Nanobody mutations at the surface of ribosomal protein eL22

The surface covered by the nanobody was a patch of helices and loops on large ribosomal subunit protein eL22, where acidic side chains and asparagines lay around a tryptophan and an isoleucine. All structures and binding effects described here were computed, and however reasonable they seem, none was measured.

Target sequence: MGGQKKKQVLKFTLDCTHPVEDGIMDAANFEQFLQERIKVNGKAGNLGGGVVTIERSKSKITVTSEVPFSKRYLKYLTKKYLKKNNLGDWLCVVINQDEEEEEDKD

Starting nanobody: QVQLQESGGGLVQAGGSLRLSCAASGTISSFSFMGWYRQAPGKERELVAGITSRGRTKYADSVKSRFTISRDNAKNTVYLQMNSLKPEDTAVYYCAAIRPGQPNVLYWGQGTQVTVSS

Backbone model:
Amino acid sequence: MGGQKKKQVLKFTLDCTHPVEDGIMDAANFEQFLQERIKVNGKAGNLGGGVVTIERSKSKITVTSEVPFSKRYLKYLTKKYLKKNNLGDWLCVVINQDEEEEEDKD
Amino acid sequence: QVQLQESGGGLVQAGGSLRLSCAASGTISSFSFMGWYRQAPGKERELVAGITSRGRTKYADSVKSRFTISRDNAKNTVYLQMNSLKPEDTAVYYCAAIRPGQPNVLYWGQGTQVTVSS
């Protein structure tokens, strides 16, 4: 038997501070867009029954996933959101993937 | 309740310069964003230059180094200095603005024609 497999929870922070401070973005509206559009196993609107969670604190949105989930997917959705506001890639939302703590130490 | 008034359009020879102005009036005391868009016949309206309340600017690649956006906060006015004009810059130029507190709503001016002859 190989070594123990560590369980990972992926965590991403979407930082909307600059466009919100500029008054050209509504972070609560963007949070709602993400809740409606994120697909898990091909289904949108339910966040995979809770395997993905979304929280907002002021102008930062945290997405946490217990399943494979990519930074590129969040970047794609973010660009889609910004495009509908006629400002496109002109606005920058910074997306960071935080290193999550493993739930099992052994 | 927000009104945008463009001015400064007209006919100019290739290589020439033109300065567009856009004054915001009505019940607005400031803006979060003001920008210039243009639309040539048969084409989609495109963002040419924009400036935010914090002073950040951005330009379309096609006008970078030739066009300069600036603002006069006291007059609630934004300017577009257009140098080294080319026939392909010919379009209707529109001013647009975003009010504080309404980031998803873009207000538009009536447009001003810019024609660059060769």
């Amino acid at each position: 038997m190989g070594g123990q497999k560590k369980k990972q929870v992926l965590k991403f922070t979407l930082d909307c501070t600059h466009p919100v401070e500029d008054g050209i973005m509504d972070a609560a509206n963007f949070e709602q867009f993400l809740q409606e559009r994120i697909k898990v196993n091909g289904k949108a609107g339910n966040l995979g029954g809770g395997v993905v969670t979304i929280e907002r604190s002021k102008s930062k949105i945290t997405v946490t996933s217990e399943v494979p989930f990519s930074k590129r997917y969040l970047k794609y959705l973010t660009k889609k959101y910004l495009k509908k506001n006629n400002l496109g890639d002109w606005l920058c939302v910074v997306i960071n993937q935080d290193e999550e703590e493993e739930e099992d130490k052994d | 309740q927000v009104q945008l008034q463009e001015s400064g359009g007209g006919l100019v020879q290739a290589g020439g310069s033109l300065r567009l102005s856009c004054a915001a009036s009505g019940t607005i005391s400031s803006f979060s964003f003001m920008g210039w868009y243009r639309q040539a016949p048969g084409k989609e309206r495109e963002l040419v230059a924009g400036i935010t309340s914090r002073g950040r600017t951005k330009y379309a690649d096609s006008v970078k180094s030739r066009f300069t956006i600036s603002r006069d906060n006291a007059k609630n006015t934004v300017y577009l200095q257009m140098n080294s004009l080319k026939p392909e810059d010919t379009a209707v130029y529109y001013c647009a603005a975003i009010r504080p507190g309404q980031p998803n709503v873009l207000y538009w001016g009536q447009g001003t024609q810019v024609t660059v002859s060769s």

Residues were numbered sequentially along each chain, without an antibody numbering scheme. Each mutant was made from the current lead, initially the starting nanobody, and compared with it.

S32A, in CDR1, scored level with the current lead and was not kept. The binder's serine had hydrogen-bonded to the backbone of target G23. Alanine still rested against G23 without that bond, suggesting that the hydroxyl contributed little.

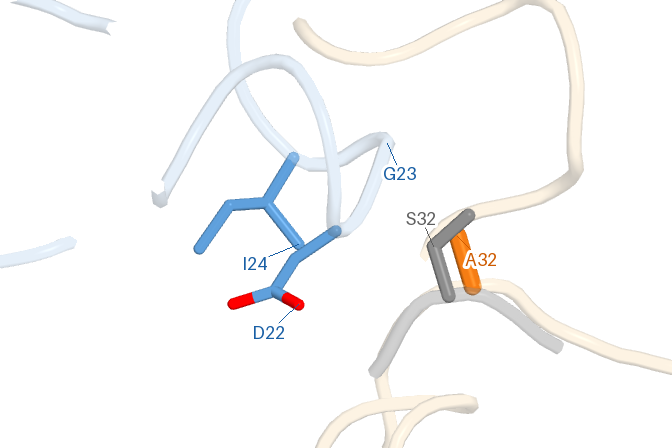
S32A beside target D22, G23 and I24, with the old side chain in gray, the new one in orange and target residues in blue. Here and below, any dashes link polar atoms that lie close in one sampled model; the discussion ignores those that don't recur across predictions.

S32L was about as likely to bind as the current lead, by the model, and was set aside. Leucine exchanged target G23 for I24, and the pose shifted. Binder Y37 gained a hydrogen bond to target D89, while binder I98 and P103 left I24, so gains and losses may have cancelled.

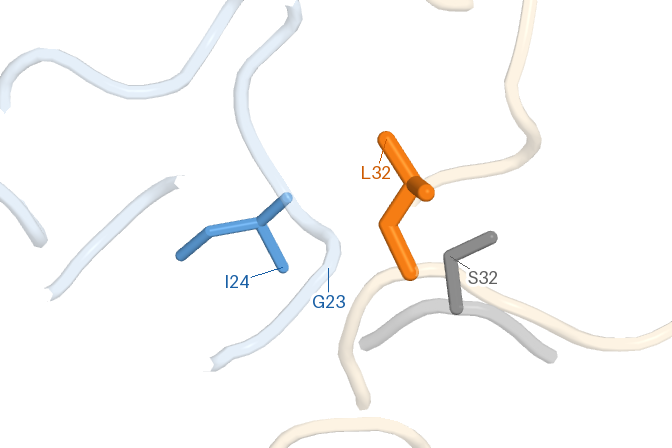
S32L with target G23 and I24, the old binder overlaid on the new pose.

T52S, in CDR2, made no appreciable difference to the score, and threonine stayed. It had lain against target D22 and W90, whereas the smaller serine hydrogen-bonded to D22 and lost W90. In the shifted pose, binder Y37 bonded to target D89 and W90, perhaps in compensation.

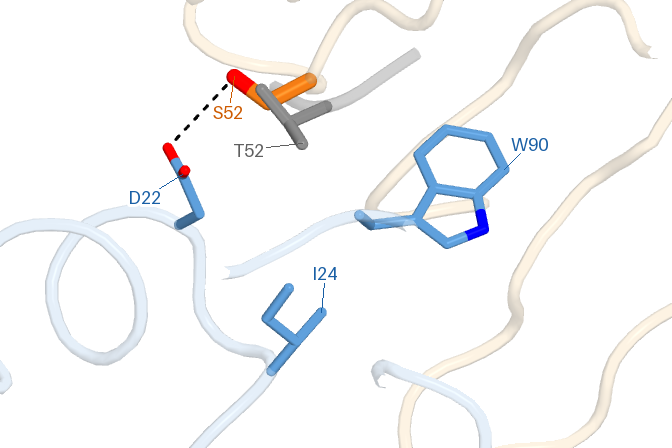
T52S with target D22, I24 and W90.

The CDR3 mutant N104H scored on a par with the current lead and was not adopted. Asparagine had only grazed the target, while histidine settled against target D26 and N29 and hydrogen-bonded to N85. The contacts did not explain why this closer fit brought no gain.

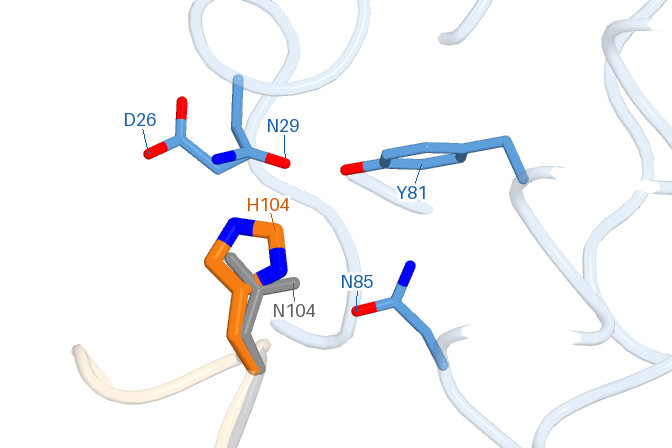
N104H among target D26, N29, Y81 and N85.

With G50I, in CDR2, the modelled likelihood of binding hardly changed, and glycine was retained. Isoleucine turned a marginal contact with target W90 into nonpolar packing. The pose moved, however, and binder F33 and I98 lost contact with target L87 and I24, respectively, which may have offset the benefit.

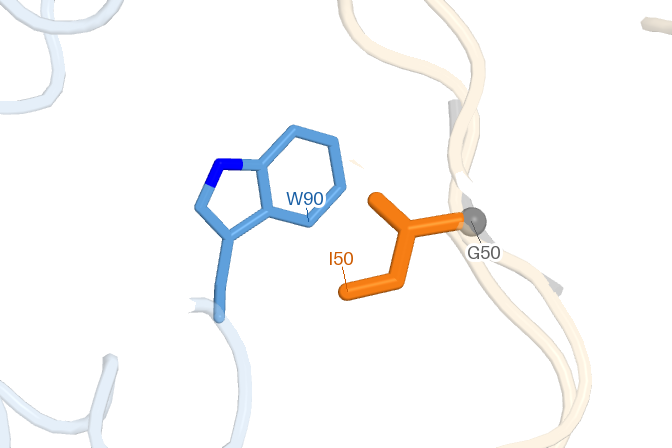
G50I beside target W90, the old binder overlaid on the new pose.

L106S, in CDR3, scored below the current lead and was discarded. Leucine had merely brushed target N86, yet with serine the nanobody could not be placed reliably. So slight a contact did not account for the loss, although the hydrophobic side chain may have supported the binder's own loop.

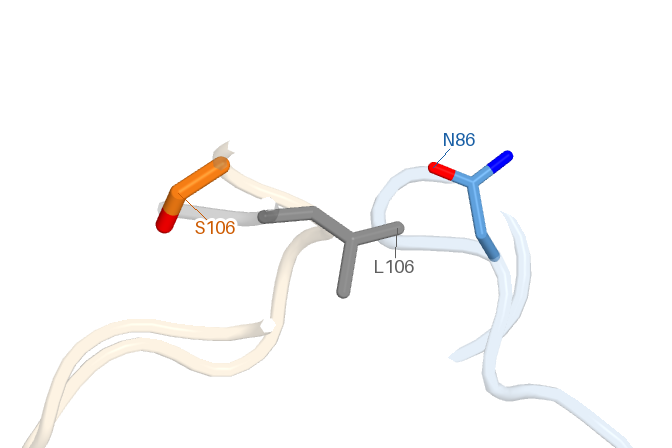
L106S beside target N86.

F33L, in CDR1, scored far above the starting nanobody and became the current lead. Phenylalanine had touched target I24, L87 and W90, whereas leucine touched only W90. The pose shifted, bringing binder S32 against I24 and giving binder Y37 a hydrogen bond to target D89, while binder I98 and P103 withdrew from I24. A smaller, still hydrophobic side chain may have let the surfaces seat better. Similar rearrangements had accompanied S32L and T52S without benefit, so these contacts did not fully explain the gain.

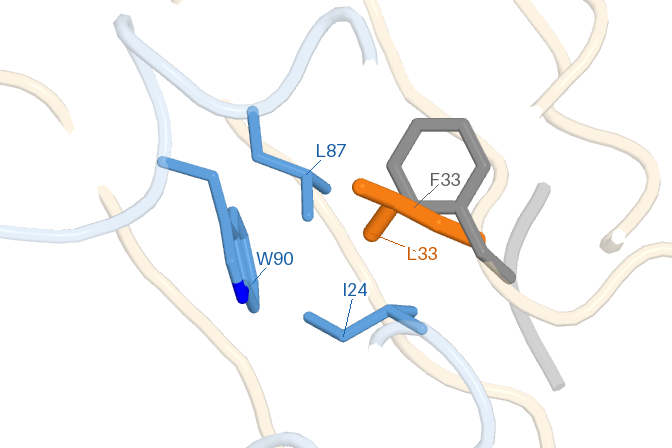
F33L with target I24, L87 and W90.

G50D made the nanobody far less likely to bind, by the model, and was rejected. Glycine had sat at the edge of target W90, and the mutant had no dependable docking position. Since isoleucine had been tolerated, albeit before F33L, charge seemed a likelier cause than size: burying a carboxylate beside an aromatic ring on an acidic surface is generally costly.

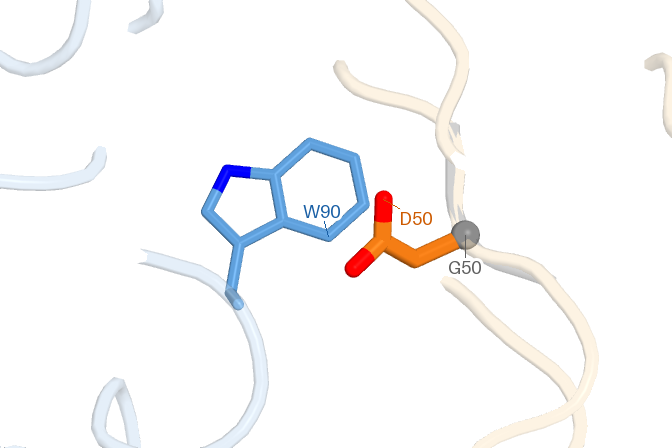
G50D beside target W90, the mutant overlaid on the earlier design's pose.

R56S, in CDR2, scored much like the current lead and was not carried forward. Arginine had lain against target H18 and D22 and formed salt bridges with E21 and D22. Serine offered just a hydrogen bond to D22, while binder T52 gained contact with target I24. The salt bridges therefore appeared replaceable.

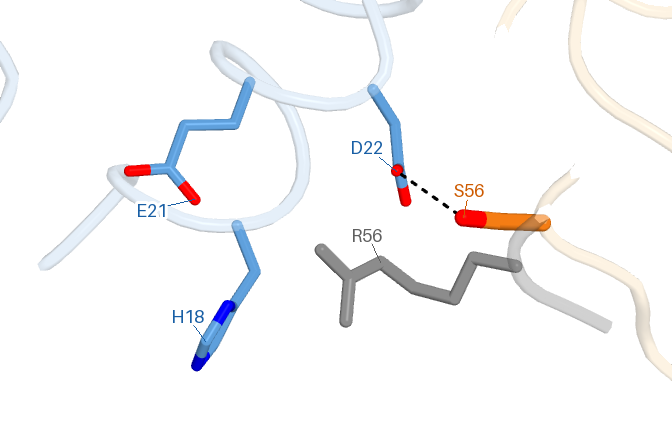
R56S with target H18, E21 and D22.

By the model, N104G was less likely to bind, so asparagine remained. In the current lead's pose, its side chain hydrogen-bonded to the backbone of target I24 and N85. Glycine bonded to target N85 and N86 through its own backbone alone. Losing the side-chain anchors, perhaps with added flexibility in CDR3, probably outweighed the contacts gained elsewhere.

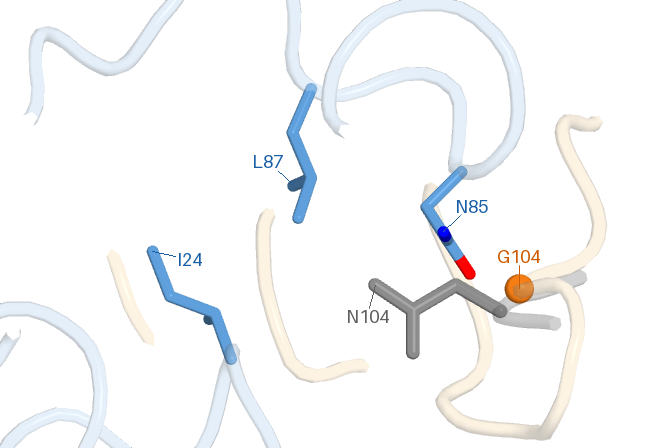
N104G with target I24, N85 and L87.

R56L scored below the current lead and was dropped. Leucine gave up the salt bridges to target E21 and D22 and scarcely reached D22. Both this mutant and R56S lost the bonds from binder S32 and T52 to target G23 and D22, so the difference between them pointed to a need for a polar partner for D22 at position 56.

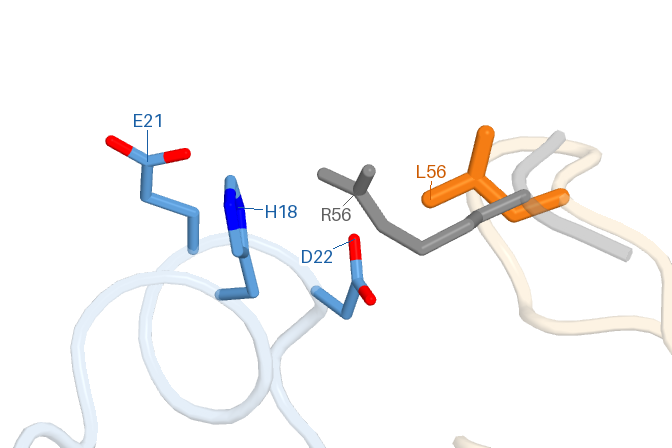
R56L with target H18, E21 and D22.

Q102R, in CDR3, was more likely to bind, by the model, and joined F33L in the current lead. Glutamine had hydrogen-bonded to target D26 and rested on N29. Arginine preserved the N29 contact and formed a salt bridge with D26. This charge pairing apparently outweighed the loss of hydrogen bonds from binder T52 and R54 to target D22 and E21.

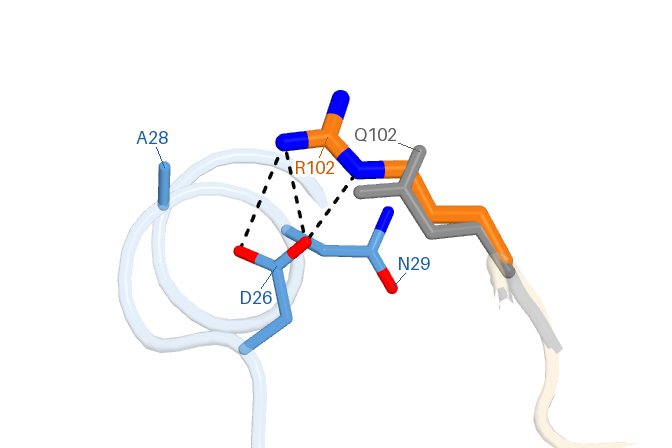
Q102R with target D26, A28 and N29.

R102E scored far below the current lead, which kept its arginine. Glutamate still lay against target N29, but replaced the salt bridge with a negative charge close to D26. Other contacts also changed, yet the order of arginine, then glutamine, then glutamate suggested that charge governed this position.

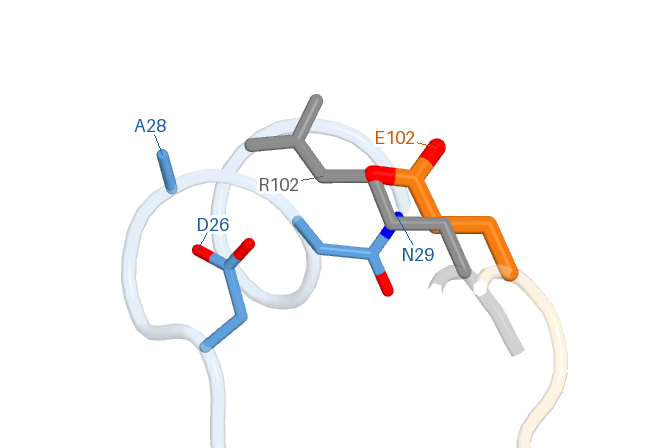
R102E with target D26, A28 and N29.

The mutation N104R left the nanobody much less likely to bind, by the model, and was discarded. Arginine kept a bond to the backbone of target I24 and lay along I24 and M25, but lost the bonds to N85. Binder K58 also lost its bond to the backbone of target W90. Histidine, tolerated in the starting nanobody, had bonded to N85 through its side chain, while glycine and arginine did not, so that link seemed important.

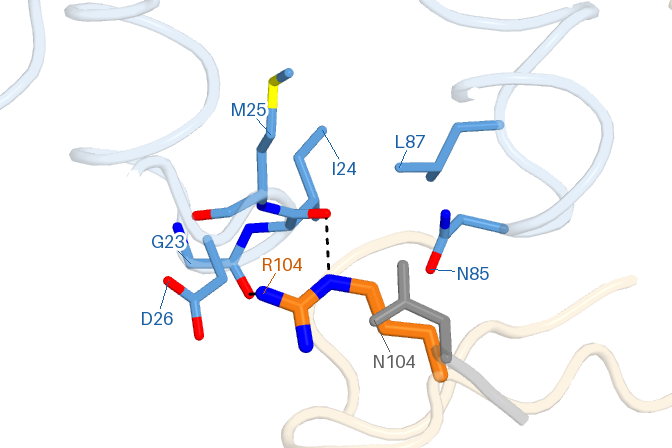
N104R among target G23, I24, M25, D26, N85 and L87.

L106I scored about the same as the current lead and was not retained. Leucine by now sat against target N86, and isoleucine did likewise. Taken with the serine mutant, this suggested that hydrophobic bulk mattered here more than its exact branching.

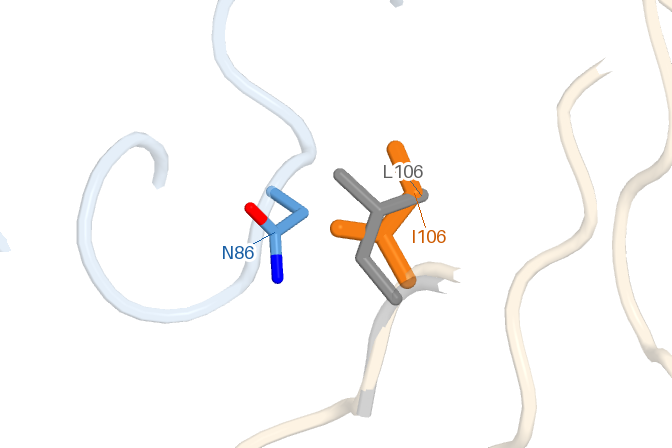
L106I beside target N86.

T57R, in CDR2, left the modelled chance of binding essentially unchanged and was set aside. Threonine had only skimmed target W90, and arginine found no lasting partner. Added positive charge seemed of little use without an acidic residue to pair with.

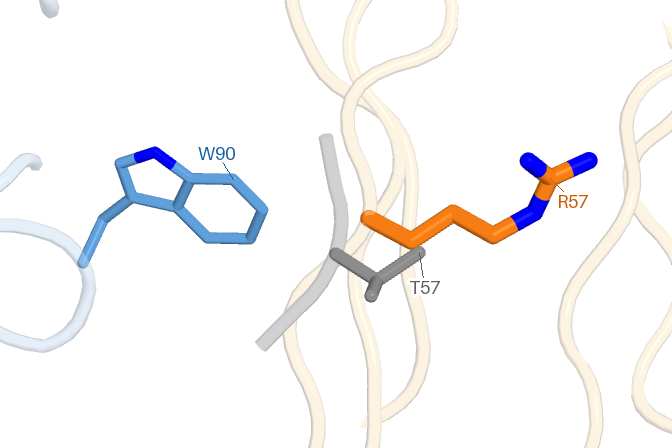
T57R near target W90.

I98L, in CDR3, scored above the current lead and was incorporated. Isoleucine had rested on target N86, whereas leucine reached the nonpolar I24. Binder S32 lost its contact with I24, and the backbone of binder N104 gained a hydrogen bond to N86. Moving the side-chain branch probably gave a better hydrophobic match and let the loop settle against the target.

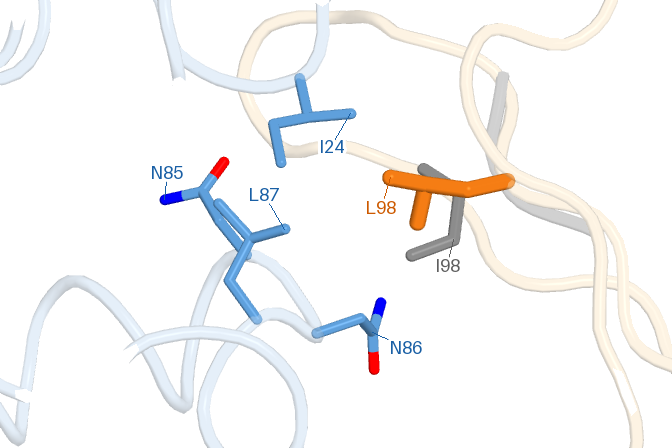
I98L with target I24, N85, N86 and L87.

The best design overall carried F33L, I98L and Q102R. It scored far above the starting nanobody, and its interface was predicted with confidence.

Final nanobody: QVQLQESGGGLVQAGGSLRLSCAASGTISSFSLMGWYRQAPGKERELVAGITSRGRTKYADSVKSRFTISRDNAKNTVYLQMNSLKPEDTAVYYCAALRPGRPNVLYWGQGTQVTVSS

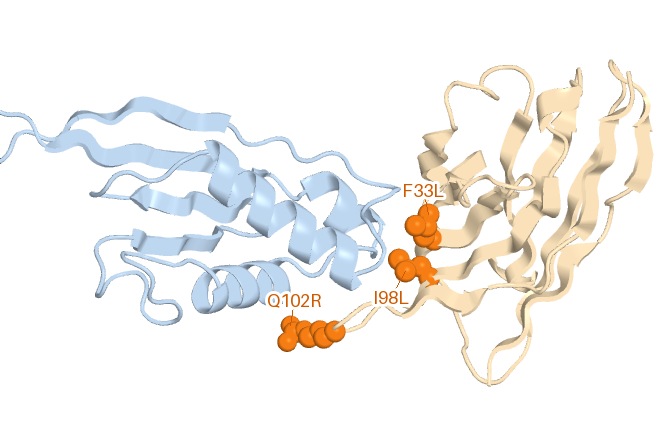
The final complex, with the target in pale blue, the binder in pale orange and the side chains changed by F33L, I98L and Q102R as orange spheres.

Taken together, the predictions favored a binder that met the target's nonpolar residues with leucines: L33, rather than phenylalanine, against W90, and L98, rather than isoleucine, against I24. Around these they favored a positive side chain at binder position 102 for target D26, a compact hydrogen-bonding residue such as asparagine at 104 for the backbone of I24 and N85, arginine or serine at 56 for D22, and leucine or isoleucine at 106 beside N86. Binder Y37 and K58 added hydrogen bonds to the target loop bearing D89 and W90, though neither was mutated, and positions 32, 52 and 57 tolerated the changes tried. The choices to avoid, by the model, were acidic residues at 50 or 102, glycine or arginine at 104, leucine at 56 and serine at 106.